# Fitting a minibinder to an arginine-rich surface

Arginine poses a double problem for a binder: its charged tip needs polar partners or water, while its long stem offers a surface to pack against. This site on a HEAT repeat-containing protein from Psychrobacillus presents several arginines, mixed with nonpolar side chains, an aspartate and exposed loop backbone.

Target sequence: MGNNTIKTELPENYEELKKAANRTASWKSRYDAVVELGKYNHSQVKDILRTRLANDPVYKVQEAAFQSLLDFGEEAQLPKRKKFELVKGANKVFVRVKKSLPKDHTFEEFLTKLKRMRIDVYDTYEGDKGDEFKTWLENEWSNLK

Starting minibinder: QNPYYSASEYLERAKYYESKGASAEDIEIVLDLIEQYEDSGDTDEKLAGAIDEKLEEIEEAVQ

Computed backbone of the complex, before any changes:
């Protein structure tokens, strides 16, 4: 919170930030890009922030976009945090990953394969669950039968 | 229309990288994603994002 200066020009690294804000594979990249974009009250930046606020599957990214828009004096509403069906059909994804592995695979093999097969699902739940992600996923995995 | 590539365009990119020596496992994974995307009518944006990311990973690995 040490820097409260909000500029109105497009950042010099705008294209890099735009790409990072849209990166499917990393909620952390999207989050960091959204926070940095929040220093620039420019119409193109606000378009990105509104898209992340409305559509990002990771609530922390939505919160960061929301705060940036509020800092600009914009009207914004933070969507309700999804508690159910964070990813529609996630159980089918987990079953598909399990079926791609030997019957006696380990959780670590499942975790690695999920990341390789469906980075979008992996990233979403990692961002949503935080430190509880692997514990939560292992419980889901153990119940797939 | 869909702001991402069509399933057939993704397939052409996957076949290109296959011809450049991409690993069989990586190609199998991306083809499976493309099949699921095609089943959605080329409309599932999460699948399109996953395909984009996988194709970038494959491209990096073959260069």
């Amino acid at each position: 919170m040490g820097n409260n200066t909000i500029k109105t020009e497009l950042p010099e690294n705008y294209e890099e930030l735009k790409k990072a804000a849209n990166r499917t594979a990393s909620w952390k990249s999207r989050y960091d890009a959204v926070v940095e974009l929040g220093k620039y009250n420019h119409s193109q930046v606000k378009d990105i922030l509104r898209t992340r606020l409305a559509n990002d599957p990771v609530y922390k990214v939505q919160e960061a976009a929301f705060q940036s828009l509020l800092d600009f004096g914009e009207e914004a509403q933070l969507p309700k945090r999804k508690k159910f069906e964070l990813v529609k059909g996630a159980n089918k994804v987990f079953v598909r990953v399990k079926k791609s592995l030997p019957k006696d695979h380990t959780f670590e093999e499942f975790l690695t394969k999920l990341k390789r097969m469906r980075i979008d699902v992996y990233d979403t739940y990692e961002g949503d669950k935080g430190d509880e992600f692997k514990t939560w996923l292992e419980n889901e995995w153990s119940n797939l039968k | 229309q869909n702001p991402y590539y069509s399933a057939s365009e993704y397939l052409e990119r996957a076949k290109y990288y296959e011809s450049k020596g991409a690993s069989a496992e990586d190609i199998e994974i991306v083809l499976d994603l493309i099949e699921q995307y095609e089943d959605s009518g080329d409309t599932d944006e999460k699948l399109a994002g996953a395909i984009d990311e996988k194709l970038e990973e494959i491209e990096e690995a073959v260069q």

All structures and outcomes here are computed, and none has been checked by experiment. Each round makes one or more swaps in the template, meaning the best binder so far.

## Helices 2 and 3 and their surroundings

Q: Round 1 tries E25Y/Q36L. Binder E25 rests against target R116 and forms a salt bridge with it, while Q36 lies against target R96. What happens?

A: The variant ranks far worse and has no reliable pose. Losing the charge pair may contribute, as may the loss of glutamine's polar tip.

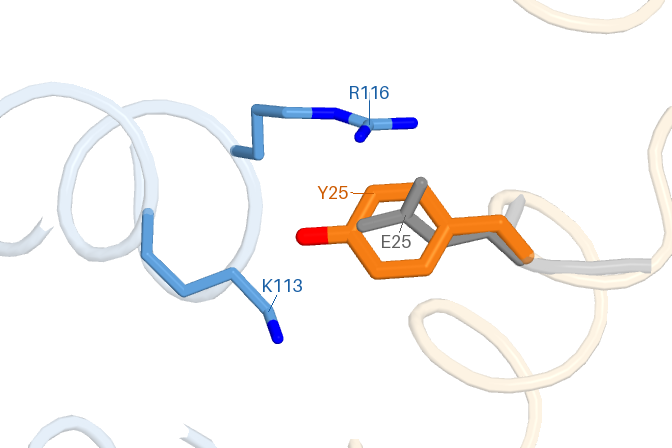
E25Y overlaid on the template's pose near target K113 and R116, with the old side chain gray, the new one orange and target residues blue. The close-ups each come from a single predicted structure, whose polar contacts are dashed; a bond that most other predictions lack is treated as absent in the text.

Q: Round 2, E25Y/D32W, puts aromatic rings in place of the acids that pair with target R116 and R96. How does it fare?

A: It is predicted to bind much more weakly, and its placement is uncertain. Rings can stack on arginine, but here they apparently cannot replace both charges.

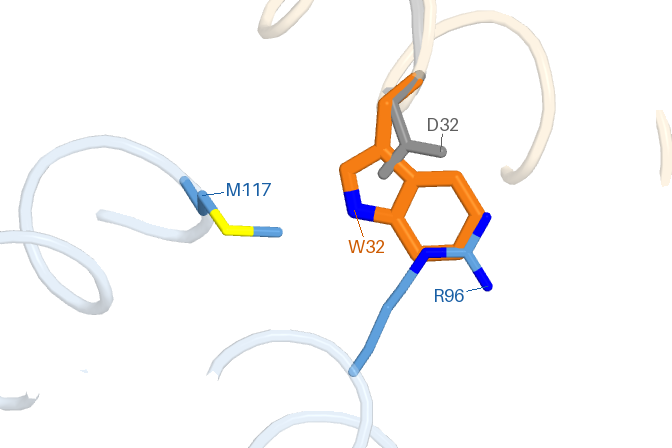
D32W overlaid on the template's pose, with target R96 and M117.

Q: Binder D26 forms a salt bridge with target R116, and L47 leans on target R118. What does D26N/L47V do in round 3?

A: It ranks far worse, leaving no trustworthy contacts to inspect. Valine may be too short to reach R118, but the swaps are not separated.

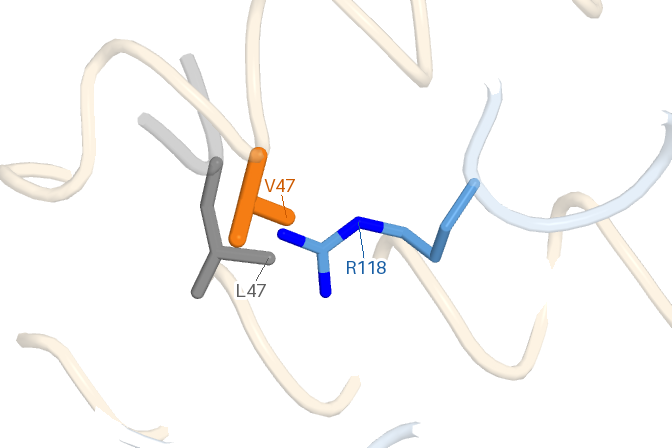
L47V beside target R118.

Q: Round 4 tests S8Y/Q63A, in helix 1 and at the binder's tail. Neither original residue consistently touches the target. Does the change matter?

A: The pair is predicted to be severely damaging. No dependable pose emerges, and the original contacts offer no explanation.

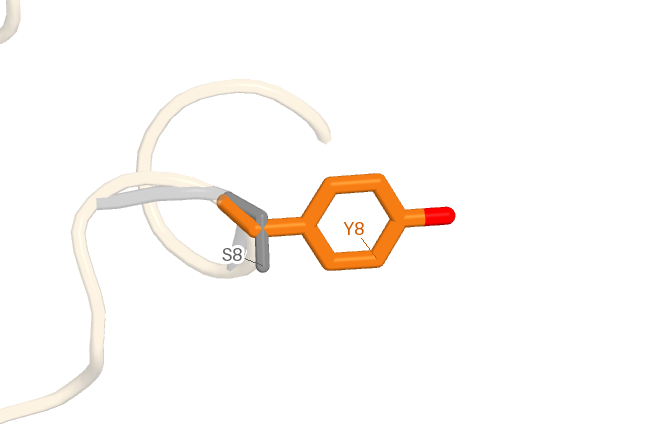
S8Y overlaid on the template's pose, with no target residue close enough to draw.

Q: Binder E53 pairs with target R23, hydrogen-bonds to the backbone of T24 and A25, and nestles against those two residues and I119. What follows from E53Q in round 5?

A: This single swap ranks worse, with an unresolved pose. Glutamine has nearly the same shape, so glutamate's charge and hydrogen-bond-accepting oxygens probably matter at this loop.

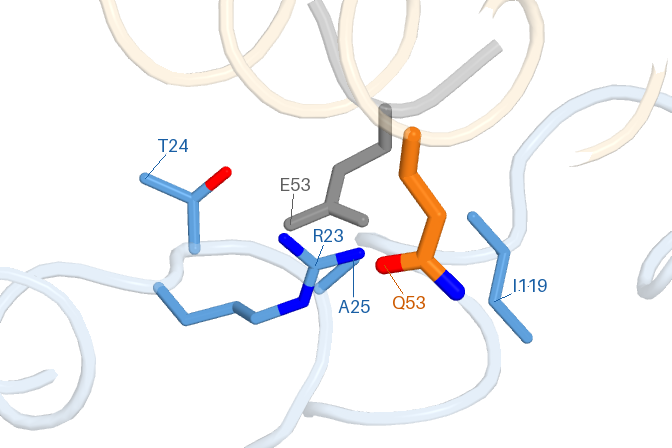
E53Q with target R23, T24, A25 and I119.

Q: Round 6, E25D/L47I, shortens the acid paired with target R116 and reshapes the leucine lying on target R118. What is the result?

A: Predicted binding weakens, and the binder cannot be placed with confidence. Charge and hydrophobicity are preserved, which suggests that reach or branching matters at one or both positions.

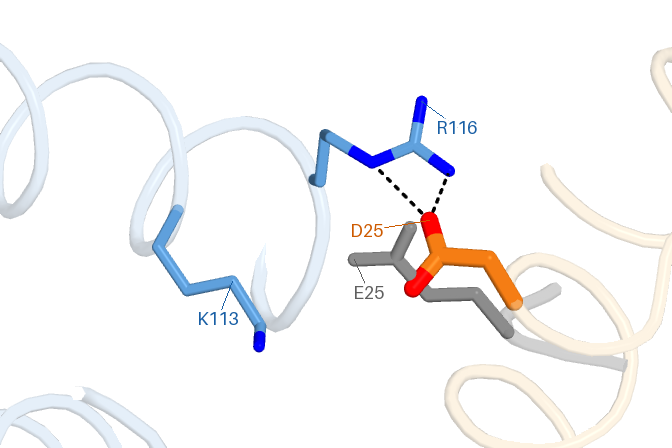
E25D near target K113 and R116.

Q: Binder G49, in helix 3, just grazes target T24. How does G49H rank in round 7?

A: It ranks far worse. No reliable pose is available, but a ring replacing glycine's hydrogen could crowd the target loop.

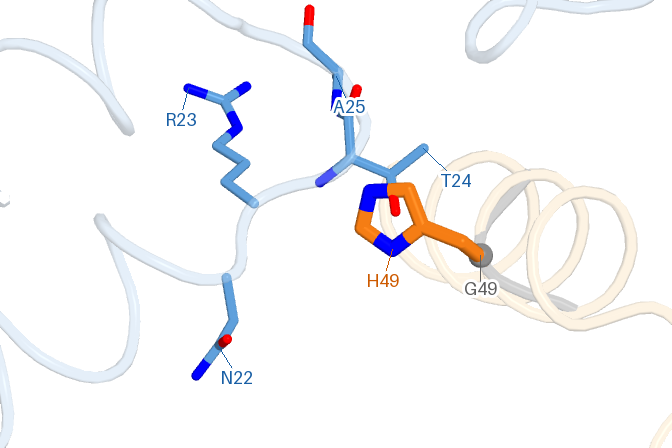
G49H overlaid on the template's pose, with target N22, R23, T24 and A25.

## The R116 contact, helix 3 and the binder's loops

Q: Round 8 applies N2L/D26N to the starting design, still the template. Binder N2 has no lasting target contact, and D26 pairs with target R116. What happens?

A: The variant ranks better and becomes the template. N26 hydrogen-bonds to R116, while L2 finds no steady partner. A neutral amide seems sufficient at position 26, which casts suspicion on L47V in round 3, though neither swap here can take sole credit.

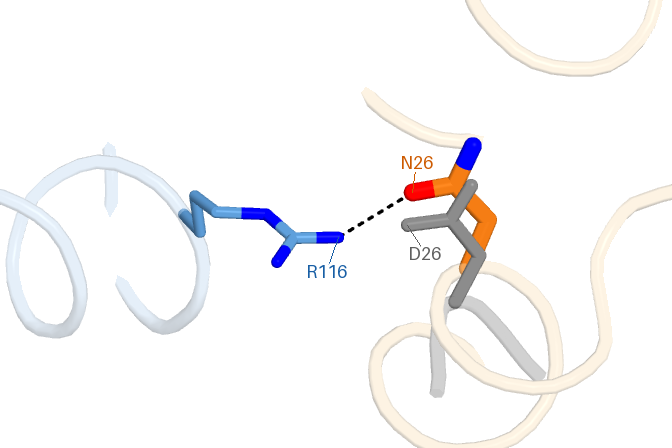
D26N beside target R116.

Q: Round 9 tries N26D/I29V. Binder N26 hydrogen-bonds to target R116, and I29 sits against target R116 and M117. How does it compare?

A: Binding is predicted to be much weaker, with no clear pose. Valine may leave a packing gap, and restoring the aspartate may add to the cost.

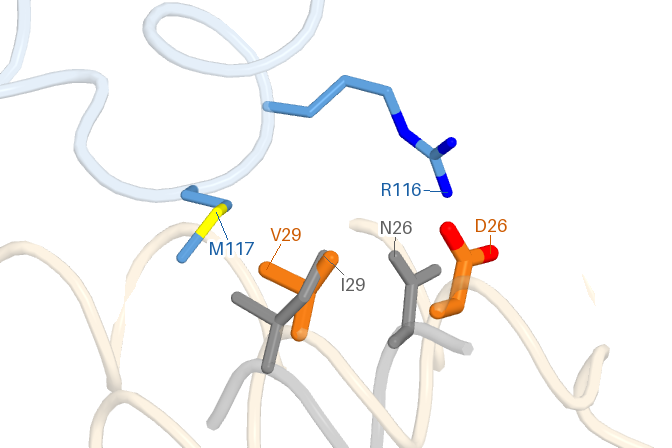
N26D/I29V with target R116 and M117.

Q: Binder L2 lacks a regular target partner, whereas A50 fits against target D120. What comes of L2Y/A50N in round 10?

A: The pair ranks worse. Y2 remains unengaged, but N50 touches target R118 and D120 and hydrogen-bonds to D120 and the I119 backbone. Binder K46 loses its contact with D120. The new bonds may not repay the cost of stripping water from an amide and making room for it.

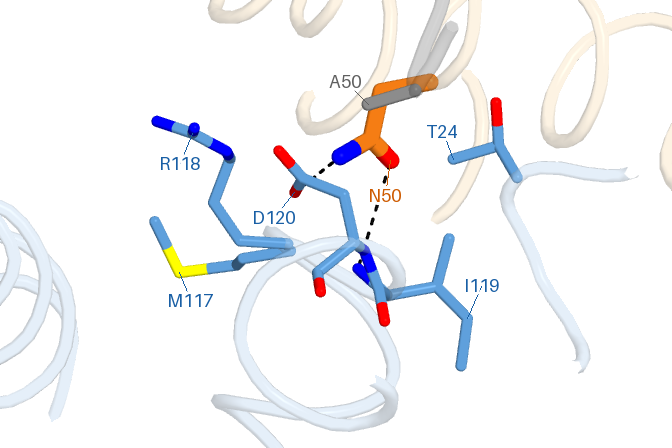
A50N among target T24, M117, R118, I119 and D120.

Q: Round 11, L2Y/T43D, changes binder loop residues that make no consistent target contact. What is the effect?

A: It is predicted to weaken binding greatly, and the pose is uncertain. The contacts do not explain this. L2Y also appears in round 10, but is not isolated in either round.

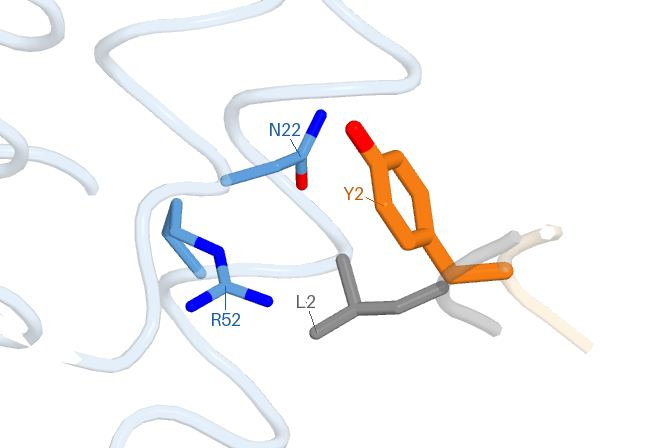
L2Y with target N22 and R52.

## Helix 2 and the target loops

Q: In the template, binder L33 only brushes target M117 and R118. What does L33M do in round 12?

A: This variant is predicted to bind more tightly and is carried forward. M33 lightly touches target R116 as well as M117 and R118, so its flexible chain may fit this surface better. Elsewhere, binder D44 approaches the like-charged target D120, K46 leaves D120, and E53 loses its R23 salt bridge and A25 packing. The contacts therefore explain the gain only partly.

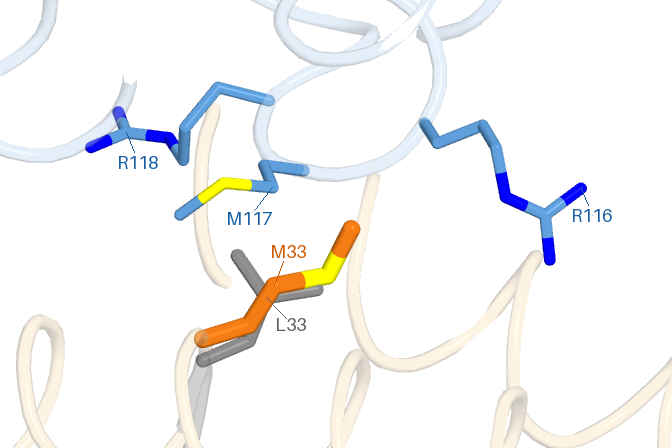
L33M beside target R116, M117 and R118.

Q: Round 13 tests E35R/E53I. Binder E35 now pairs with target R96, while E53 lies against target R23 and T24 and hydrogen-bonds to the T24 and A25 backbone. Where does it rank?

A: It falls far below the template, without a credible pose. R35 may repel R96, and isoleucine's side chain cannot accept hydrogen bonds. Either could be responsible.

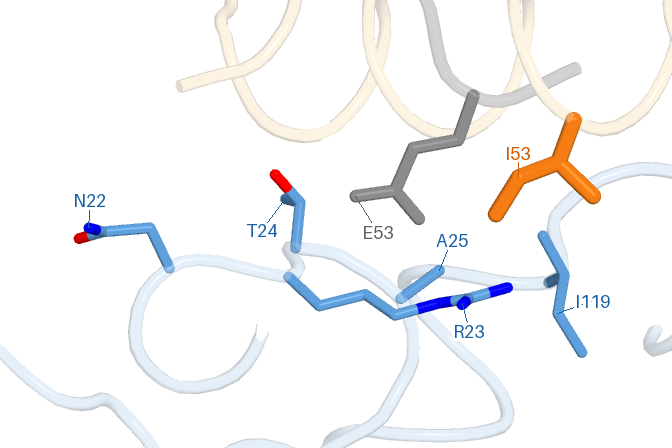
E53I with target N22, R23, T24, A25 and I119.

Q: Binder I29 presses against target R116. How does I29M fare in round 14?

A: The swap is predicted to be highly damaging, and placement is unreliable. Together with round 9, this suggests that the position needs isoleucine's particular size and shape.

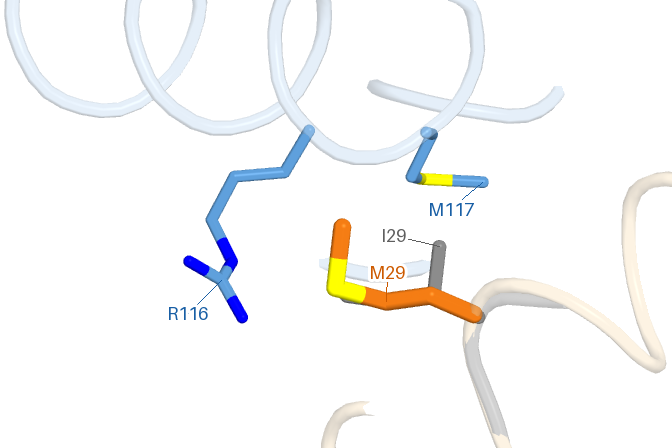
I29M overlaid on the template's pose, with target R116 and M117.

## The rim and outlying positions

Q: Round 15 tries D39E/K46N. Binder D39 has no steady partner, while K46 rests on target P57, near the positive R30 and R52. What happens?

A: The pair is predicted to be advantageous and joins the template. E39 just reaches target R96, and N46 skims T24, P57 and D120. Relief of charge repulsion is a plausible reason, although the longer acid could also help.

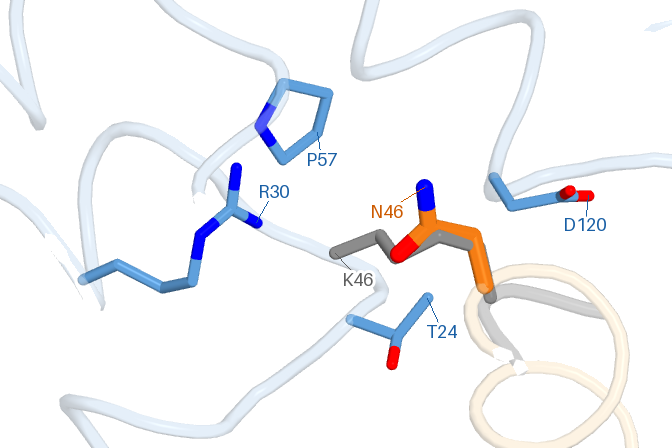
K46N with target T24, R30, P57 and D120.

Q: Round 16, P3Y/E9Y, places tyrosines in the binder's opening loop and helix 1, where neither original residue holds a target contact. What results?

A: The variant ranks worse, so the template stays. Neither tyrosine steadily engages the target, leaving the drop unexplained.

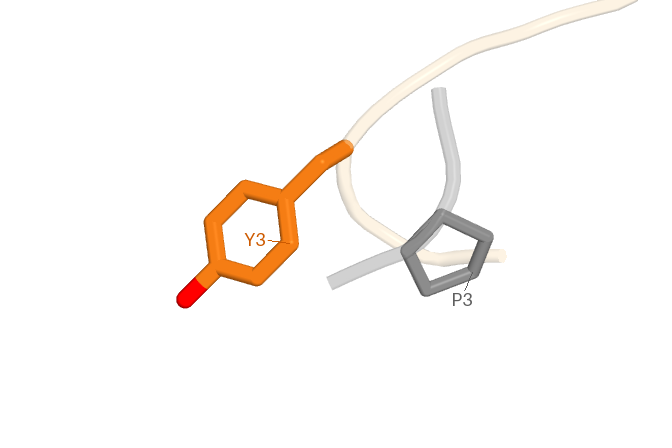
P3Y, with no target residue close enough to draw.

## The whole interface

The best design comes from round 15. It carries N2L/D26N/L33M/D39E/K46N, ranks far better than the start and has a confidently predicted interface.

Final sequence: QLPYYSASEYLERAKYYESKGASAENIEIVLDMIEQYEESGDTDENLAGAIDEKLEEIEEAVQ

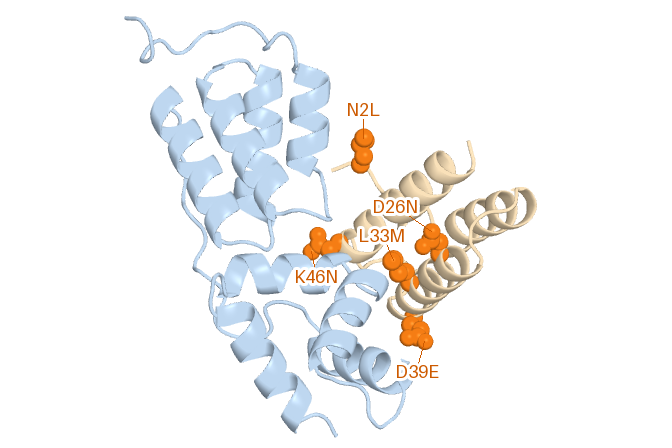
The final complex, with the target pale blue, the binder pale orange and side chains that differ from the start as orange spheres.

The predictions favor binder acids facing the target's positive charges: E25 at R116, D32 and E35 at R96, D44 at R118, and E56 at K19. They also favor glutamate at position 53, hydrogen-bonded to the backbone of target T24 and A25. Packing comes from binder I29 on R116, L47 on R118 and the small A50 on D120, while Q36 rests on R96 and hydrogen-bonds to R118.

Methionine is preferred over leucine at binder position 33, and neutral amides appear to suit 26 and 46, though that evidence comes from paired swaps. The predictions argue against bulk at 49, replacing I29 or neutralizing E53. Less directly, they discourage reshaping L47, enlarging A50, removing the acids at 25, 32 and 35, or placing positive charge near the target's arginines.